The target was 7,8-dihydroneopterin aldolase.

Target sequence: MDKVYVEGMRFYGYHGAFQEETKLGQRFYADVVMEIDTEQAGNTDDLDDTVNYAEVYEAAKEVLEGEPVKLVETLTARTASLILERFAIVDAVTVKVKKPDPPIPGHYDGVAVEIRRERGFEKK

Starting nanobody (both chains numbered sequentially): EVQLVESGGGVVQPGRSLRLSCAASGFTFSDHFMHWVRQAPGKGLEWIGWIFSADWTKYNPSLKSLVTISRDDSTNTLYLQMNSLRAEDTAIYYCARVDTSGRRARLAYWGKGTLVTVSS

A model of the two together, with the target as the first chain:
């Protein structure tokens, strides 16, 4: 199955369980990988035969800059669900959401959650 | 096969509240966003909102203060609560779901609708 990537999306949000996170906010990074059959779009050169990358960005923004939630897992799962709802051509989606600078003691490059979701039995 | 059946419509007085139901079958209800849409007499379709889970809903900004969408995944039932009804809320109300079998997402599964008439 072919893959389409929208990578390095950067957002600012107030998600988190700590007061520092919900009061001050922080950056969130998102990567989206969509499993799509690209053969027809490559043959037709038709935007309707592939996913619109700007609309994928807007779907991610709706979640990542929307109403605050506590868990990165929630952000990641919601982004995956919304993409499958809006883009019927997408057979499966993998979403990774990262907090690059969480207010957690330690020396690491951040924390991230990655989730893969497949379209259900109604796929054709 | 996907089936959506709305109920709970009728004649109500202005200022009253009404709750509509949508019974769903033929698909895994809990895996899907569910939508409410209405059509006033002589007008186009107006999107009301969607729900995926109890804590994740979205509403048409013009209706946000008037409606609440909820769902009960144990009974495969979608609800629309409408408050402080006015004559302009007279419409056929539909529940709907996206058809994911085509190349573009669109609301393709609809019930027959339930009529709400708000009049003195």
């Amino acid at each position: 199955m072919d893959k389409v990537y929208v990578e390095g999306m950067r957002f600012y949000g107030y998600h988190g369980a700590f007061q520092e996170e919900t009061k001050l906010g922080q950056r969130f990074y998102a990567d989206v990988v969509m499993e799509i059959d690209t053969e027809q779009a490559g043959n037709t050169d038709d935007l309707d035969d592939t996913v619109n990358y700007a609309e994928v960005y807007e779907a991610a923004k709706e979640v990542l800059e929307g109403e605050p939630v506590k868990l990165v897992e929630t952000l990641t799962a919601r982004t995956a669900s919304l993409i499958l709802e809006r883009f019927a051509i997408v057979d499966a989606v993998t979403v990774k959401v990262k907090k690059p600078d969480p207010p957690i003691p330690g020396h690491y490059d951040g924390v991230a959650v990655e989730i893969r979701r497949e379209r259900g039995f109604e796929k054709k | 096969e996907v089936q959506l059946v709305e109920s709970g419509g009728g004649v109500v007085q202005p200022g009253r509240s009404l709750r509509l139901s949508c019974a769903a079958s033929g698909f895994t209800f809990s895996d899907h966003f569910m939508h409410w849409v209405r059509q006033a007499p002589g007008k186009g379709l107006e999107w009301i909102g969607w729900i995926f889970s109890a804590d994740w809903t979205k509403y048409n900004p013009s209706l946000k203060s008037l409606v609440t969408i909820s769902r009960d995944d144990s009974t495969n039932t979608l609800y629309l609560q409408m408050n402080s009804l006015r004559a302009e809320d007279t419409a056929i109300y539909y529940c709907a779901r996206v058809d994911t079998s085509g190349r573009r997402a669109r609301l393709a599964y609809w019930g027959k609708g339930t009529l709400v008439t708000v009049s003195s």

The structures and outcomes here were computed rather than measured, so read every effect on binding as a prediction.

## Mutant 1: R97Y and R103L

Making R97Y and R103L in the nanobody's CDR3 was predicted to be harmful. Arg97 had formed a salt bridge with the target's Glu122, while Arg103 had brushed its Gln40, Asp49, Ala88 and Ile89. The mutant could not be placed reliably, perhaps because it lost positive charge near acidic residues.

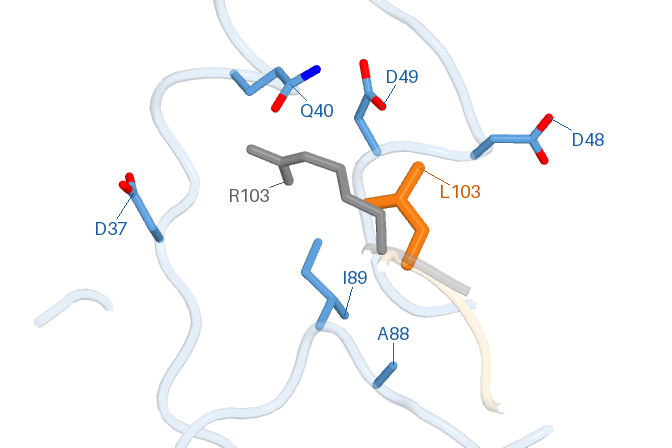
R103L near target Gln40, Asp49, Ala88 and Ile89, with the old side chain gray, the new one orange and the target's residues blue. These views use one predicted model apiece and draw its polar contacts as dashes; only those that persist from model to model count as bonds in the text.

## Mutant 2: F33I and S101V

F33I in CDR1 with S101V in CDR3 was predicted to be very harmful. Phe33 had rested against a target helix at Ser81, Leu82 and Glu85, whereas Ser101 had no lasting contact. No convincing complex emerged. Losing the ring's broad surface seemed the likelier cause, though the mutations were not tested separately.

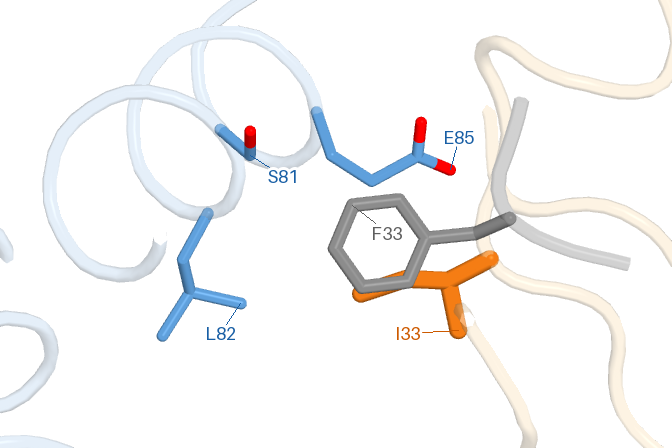
F33I beside target Ser81, Leu82 and Glu85.

## Mutant 3: W56F and R103Y

The prediction for W56F in CDR2 with R103Y in CDR3 was harmful. Trp56 had lain against the target's Arg78 and Leu82, which a smaller ring might cover less well, and tyrosine removed a charge from the interface's edge. The mutant's placement was too uncertain to check either idea.

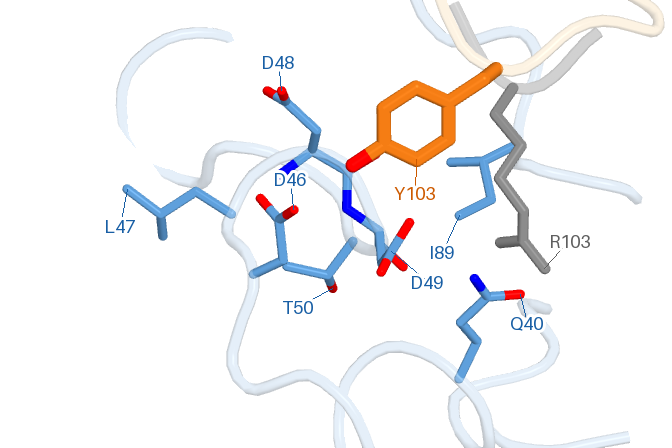
R103Y laid onto the earlier design's pose, near target Gln40, Asp48, Asp49 and Ile89.

## Mutant 4: F33H and R97K

Together, F33H and R97K were predicted to be very harmful. Histidine offered the target's Ser81, Leu82 and Glu85 a smaller, more polar ring, while lysine kept the charge that had paired with its Glu122. Preserving a ring and a charge was not enough to yield a dependable pose.

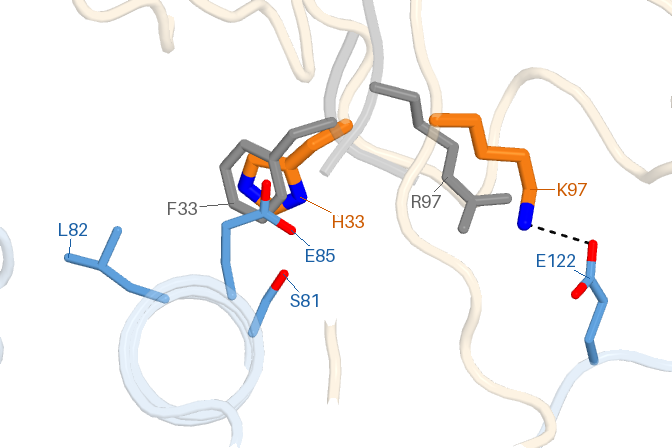
F33H and R97K with target Ser81, Leu82, Glu85 and Glu122.

## Mutant 5: H32A and W50H

H32A in CDR1 and W50H in CDR2 were predicted to be a strongly harmful pair. His32 had only grazed the target's Glu122, and Trp50 its Glu62 and Leu82, yet the mutant had no clear binding position. Such light contacts hardly explained the drop; these rings may have supported the nanobody's own loops.

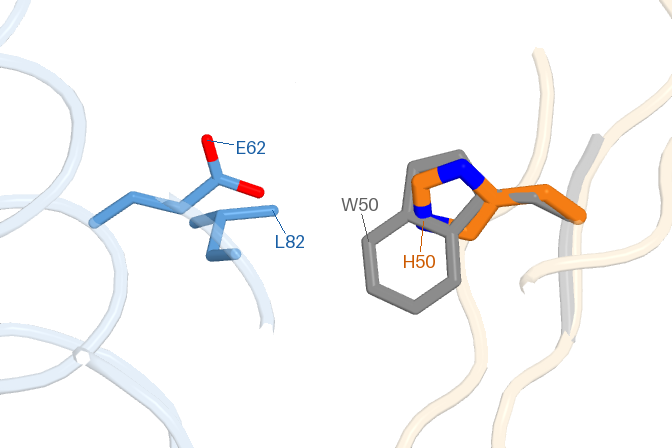
W50H laid onto the earlier design's pose, beside target Glu62 and Leu82.

## Mutant 6: S101Y and R104W

Putting S101Y and R104W into CDR3 was predicted to be very harmful. Ser101 had no regular partner, but Arg104 had leaned on the target's Asp48 and formed a salt bridge that tryptophan cannot make. Lost charge or added bulk could explain why no reliable complex appeared.

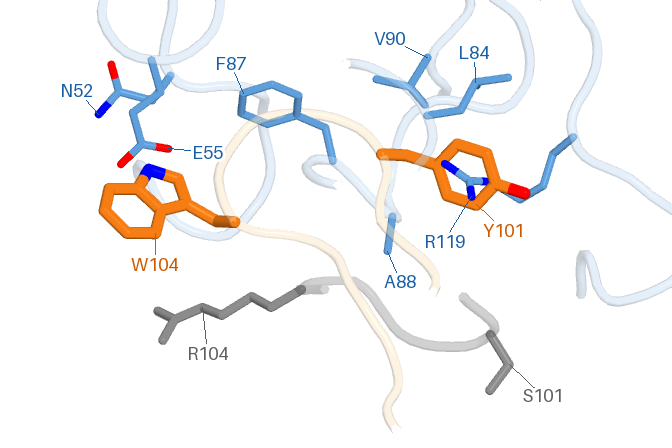
S101Y and R104W laid onto the earlier design's pose, with target residues including Leu84, Phe87, Ala88 and Arg119.

## Mutant 7: S53D and T57A

The CDR2 mutations S53D and T57A were predicted to be helpful. Asp53, like the serine before it, only brushed the target's Arg78, and position 57 made no lasting contact in either form. A negative charge near that arginine may have helped, but the contacts did not explain the gain. Both mutations were carried forward in the best design so far.

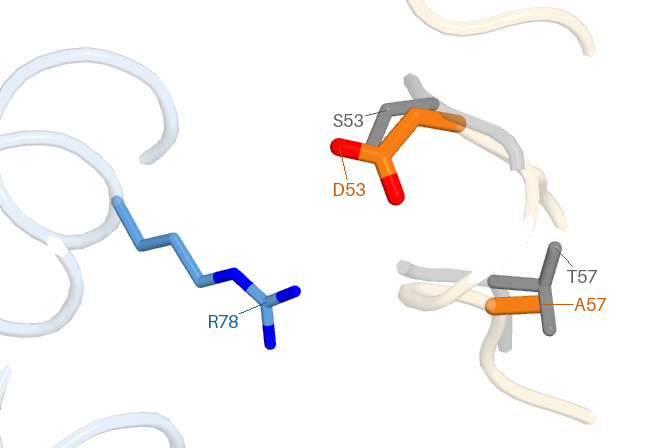
S53D and T57A with target Arg78.

## Mutant 8: D31Y and A105Q

Adding D31Y in CDR1 and A105Q in CDR3 was predicted to be harmful. Tyr31 reached the target's Lys123 from a previously unengaged position, but Gln105 lost alanine's fit against target Arg86. The nanobody shifted, gaining a salt bridge from Asp53 to target Arg78 while losing Arg104's bridge to target Asp48. Thr100 also lost its packing against target Ala88 and its hydrogen bond to target Arg119. Glutamine may have been too large for its spot.

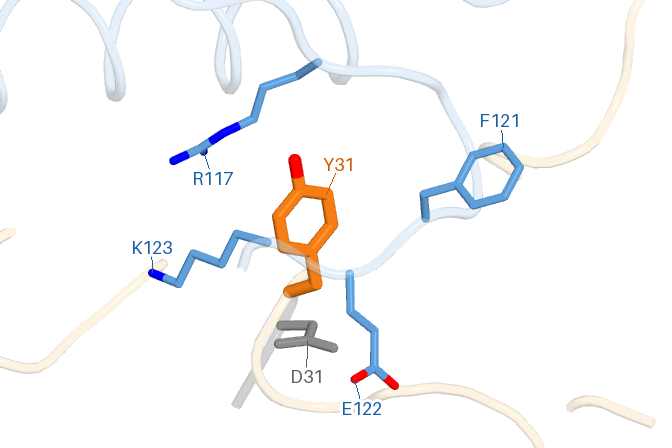
D31Y near target Arg117, Phe121, Glu122 and Lys123.

## Mutant 9: W50P and R103E

W50P with R103E came out as very harmful in the prediction. In the best design so far, Trp50 skimmed the target's Glu62, Leu82 and Arg86, and Arg103 formed a salt bridge with its Asp49. Glutamate could repel that aspartate, and proline could distort the start of CDR2, but there was no trustworthy pose to inspect.

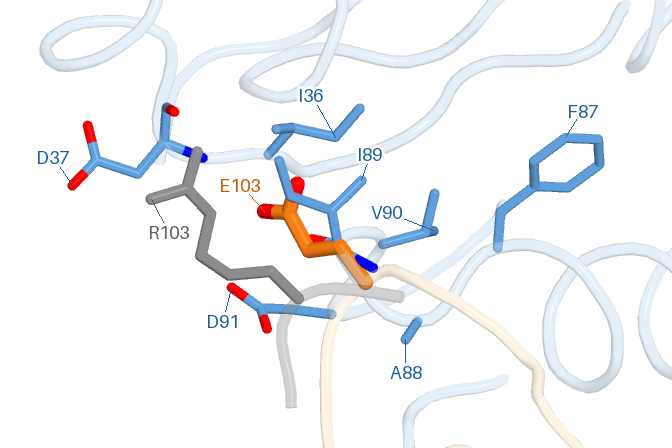
R103E laid onto the earlier design's pose, near target Asp37, Ala88, Ile89 and Asp91.

## Mutant 10: D31N and T100E

D31N in CDR1 and T100E in CDR3 were predicted to be harmless, leaving things about level. Unlike aspartate, Asn31 hydrogen-bonded to the target backbone at Phe121 and Lys123 and rested on Glu122. The nanobody's Asp53 also gained a salt bridge to target Arg78. Glu100 still touched target Arg119 but lost threonine's hydrogen bond to it and the contact with target Ala88. Gains and losses may have canceled, and neither mutation was kept.

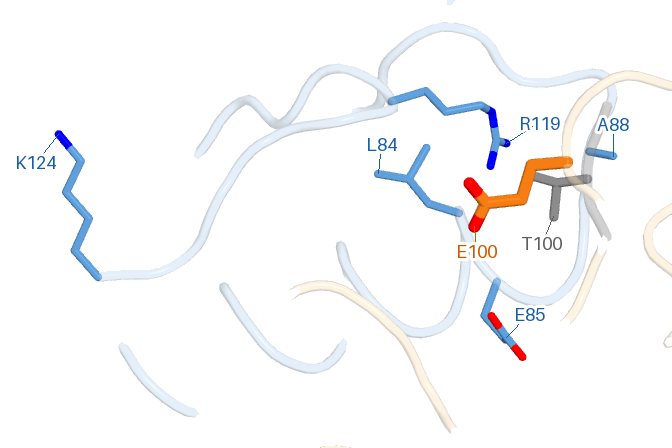
T100E among target Leu84, Glu85, Ala88 and Arg119.

## Mutant 11: T28V and R97F

Combining T28V in CDR1 with R97F in CDR3 was predicted to be harmful. Val28 sat against the target's Glu122, which threonine had only grazed. Arg97 had no stable target contact in the best design so far, and Phe97 made none either, so the contacts left the decline unexplained.

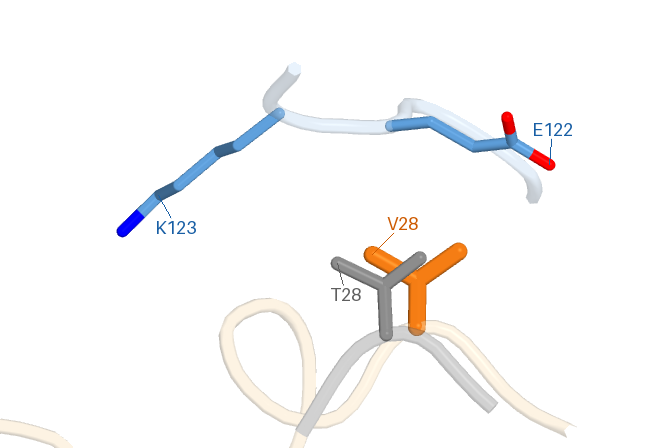
T28V beside target Glu122 and Lys123.

## Mutant 12: D55T and T100V

D55T in CDR2 and T100V in CDR3 were predicted to be a helpful pair. Where Asp55 had scarcely reached the target's Arg78, Thr55 hydrogen-bonded to it through both backbone and side chain. Val100 gave up threonine's hydrogen bond but stayed against the target's Ala88 and Arg119 and also reached Glu122. Either change could have contributed, and both entered the best design so far.

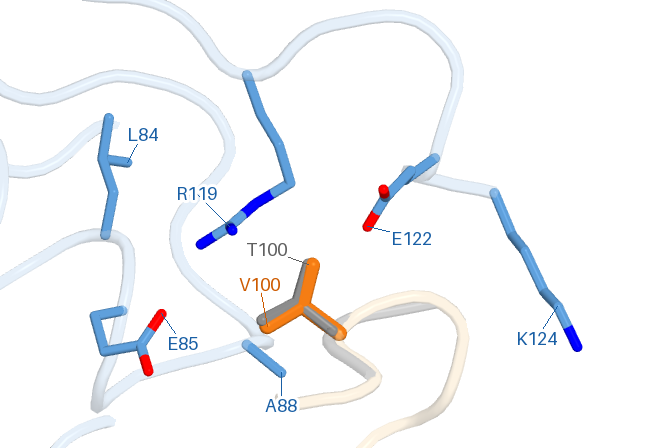
T100V with target Glu85, Ala88, Arg119 and Glu122.

## Mutant 13: R103K and A105L

In CDR3, R103K with A105L was predicted to be very harmful. Lys103 did not retain arginine's salt bridge to the target's Asp49, and Leu105 lost alanine's contact with its Arg86. The nanobody moved, so that Val98 no longer rested on target Glu85, nor Val100 on target Ala88 and Arg119. As with glutamine, a larger residue at 105 coincided with a shifted pose, suggesting limited room.

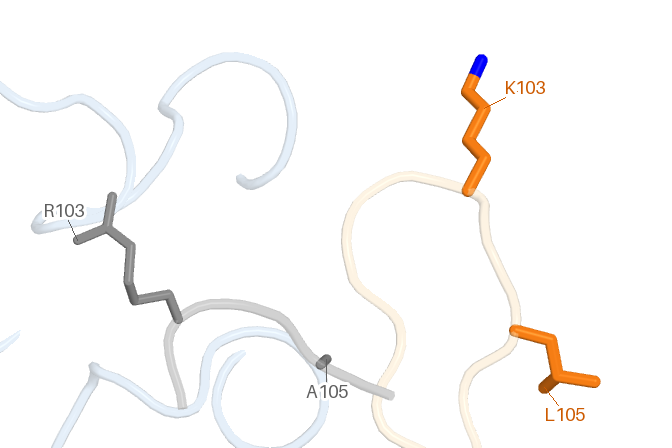
R103K and A105L, with the old binder laid onto the new pose and no target residue close enough to draw.

## Mutant 14: K58H and G102L

The prediction for K58H in CDR2 with G102L in CDR3 was strongly harmful. Lys58 had lain against the target's Glu62, which the shorter, mostly neutral histidine hardly reached. Leu102 only brushed target Ala88, as glycine had, but Val100 lost its contact there. The loop may have needed glycine's flexibility.

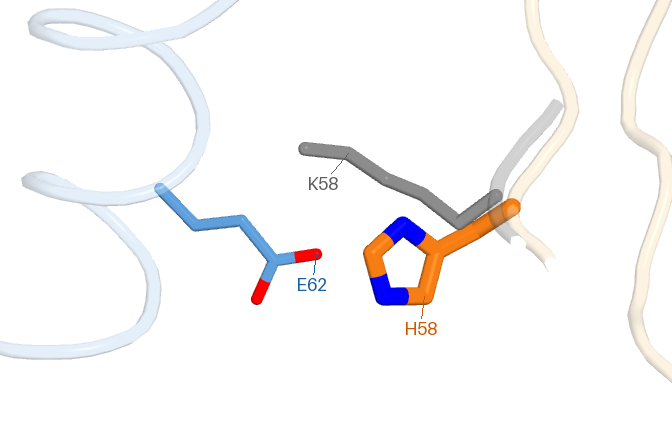
K58H beside target Glu62.

## Mutant 15: F33V and F52I

F33V in CDR1 plus F52I in CDR2 was predicted to be very harmful. Phe33 had covered the target's Ser81, Leu82 and Glu85, with Phe52 just reaching Ser81. The mutant had no credible placement, plausibly because smaller, branched side chains could not replace flat rings against this helix.

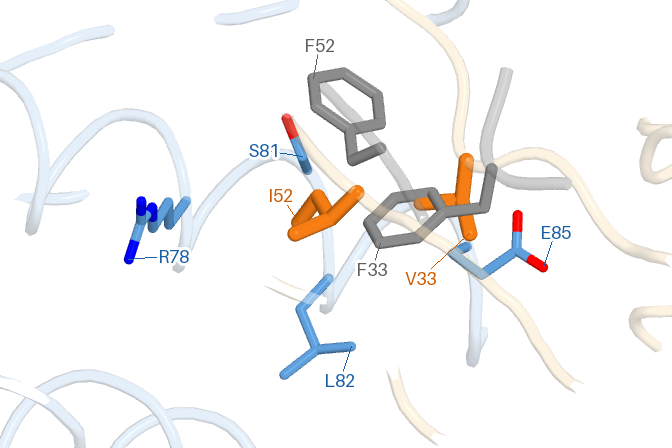
F33V and F52I with target Arg78, Ser81, Leu82 and Glu85.

## Mutant 16: F33M and D53L

Introducing F33M and D53L was predicted to be severely harmful. Methionine offered a flexible chain where the Phe33 ring had met the target helix, and leucine removed a negative charge near target Arg78. The pose was unresolved, hinting that hydrophobicity alone might not suffice at position 33.

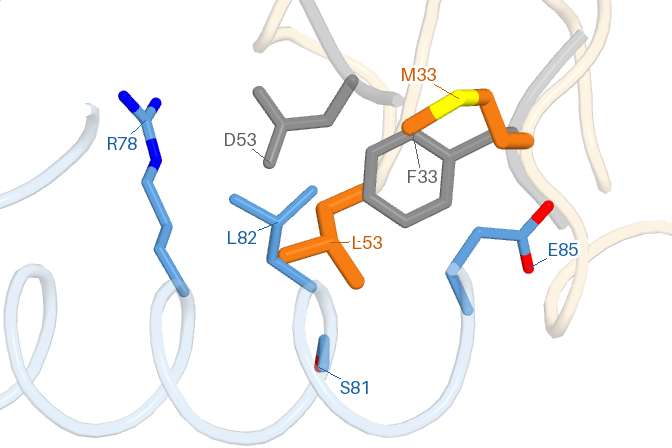
F33M and D53L near target Arg78, Ser81, Leu82 and Glu85.

## Mutant 17: V100T and A108G

V100T and A108G, both in CDR3, were predicted to be helpful. The restored Thr100 lost valine's contact with the target's Glu122, but kept Ala88 and Arg119 and regained the hydrogen bond to Arg119. Neither Ala108 nor Gly108 made steady target contact, so any contribution there was probably indirect. Both mutations were kept in the best design so far.

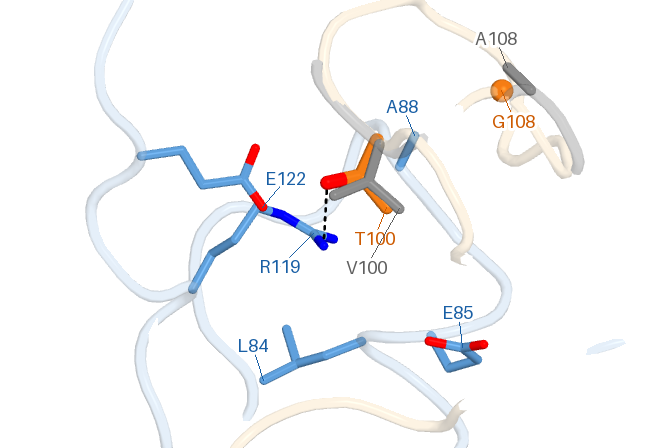
V100T and A108G with target Glu85, Ala88, Arg119 and Glu122.

## Mutant 18: R97A and T100S

Pairing R97A with T100S was predicted to be very harmful. Ala97 lost arginine's faint contact with the target's Glu122. Ser100 kept its packing and hydrogen bond with target Arg119 but lost target Ala88, presumably for want of threonine's methyl group. These modest losses did not fully explain the drop; Arg97 may also have helped shape CDR3.

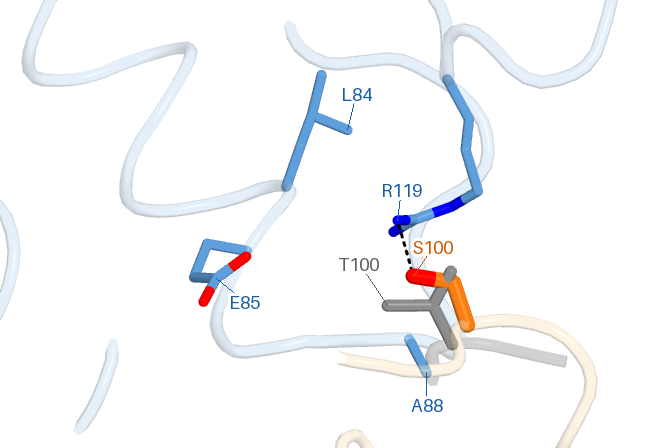
T100S among target Leu84, Glu85, Ala88 and Arg119.

## The final design

Mutant 17 ranked highest, with predicted binding far better than the starting design's. It carried S53D, D55T, T57A and A108G.

Final sequence: EVQLVESGGGVVQPGRSLRLSCAASGFTFSDHFMHWVRQAPGKGLEWIGWIFDATWAKYNPSLKSLVTISRDDSTNTLYLQMNSLRAEDTAIYYCARVDTSGRRARLGYWGKGTLVTVSS

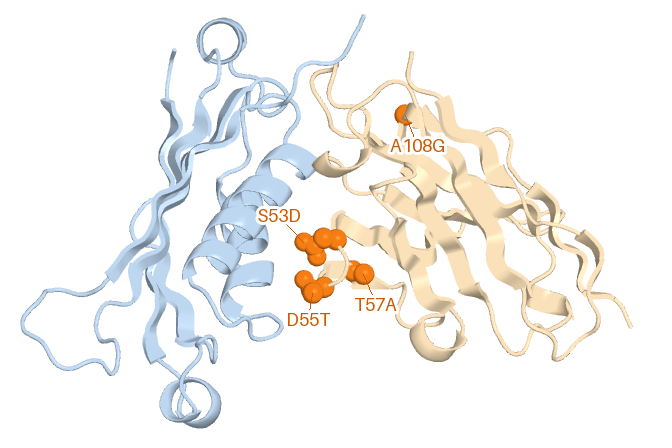
The whole final complex, with the target pale blue, the binder pale orange and side chains that differ from the start as orange spheres.

## What this target wanted

The predictions favored aromatic side chains against the target helix running from Arg78 to Arg86. The nanobody's Phe33 covered target Ser81, Leu82 and Glu85, Phe52 met Ser81, and Trp56 lay against target Val63, Arg78 and Leu82. Smaller nonpolar residues completed the fit, with Val98 on target Glu85 and Ala105 on target Arg86.

Around that core, the models favored polar partners for the target's charges: His32 for its Glu122, His35 for its Glu85, Thr55 for its Arg78 and Lys58 for its Glu62. Threonine at nanobody position 100 combined packing against target Ala88 with a hydrogen bond to target Arg119, although valine also appeared in an improved design.

The predictions disfavored every mutant that replaced the nanobody's Phe33, Trp50, Arg97 or Arg103, or enlarged Ala105. Because mutations always came in pairs, those patterns did not prove individual effects. They pointed toward keeping the aromatic core, leaving position 105 small and preserving the CDR3 arginines, even where their target contacts looked slight.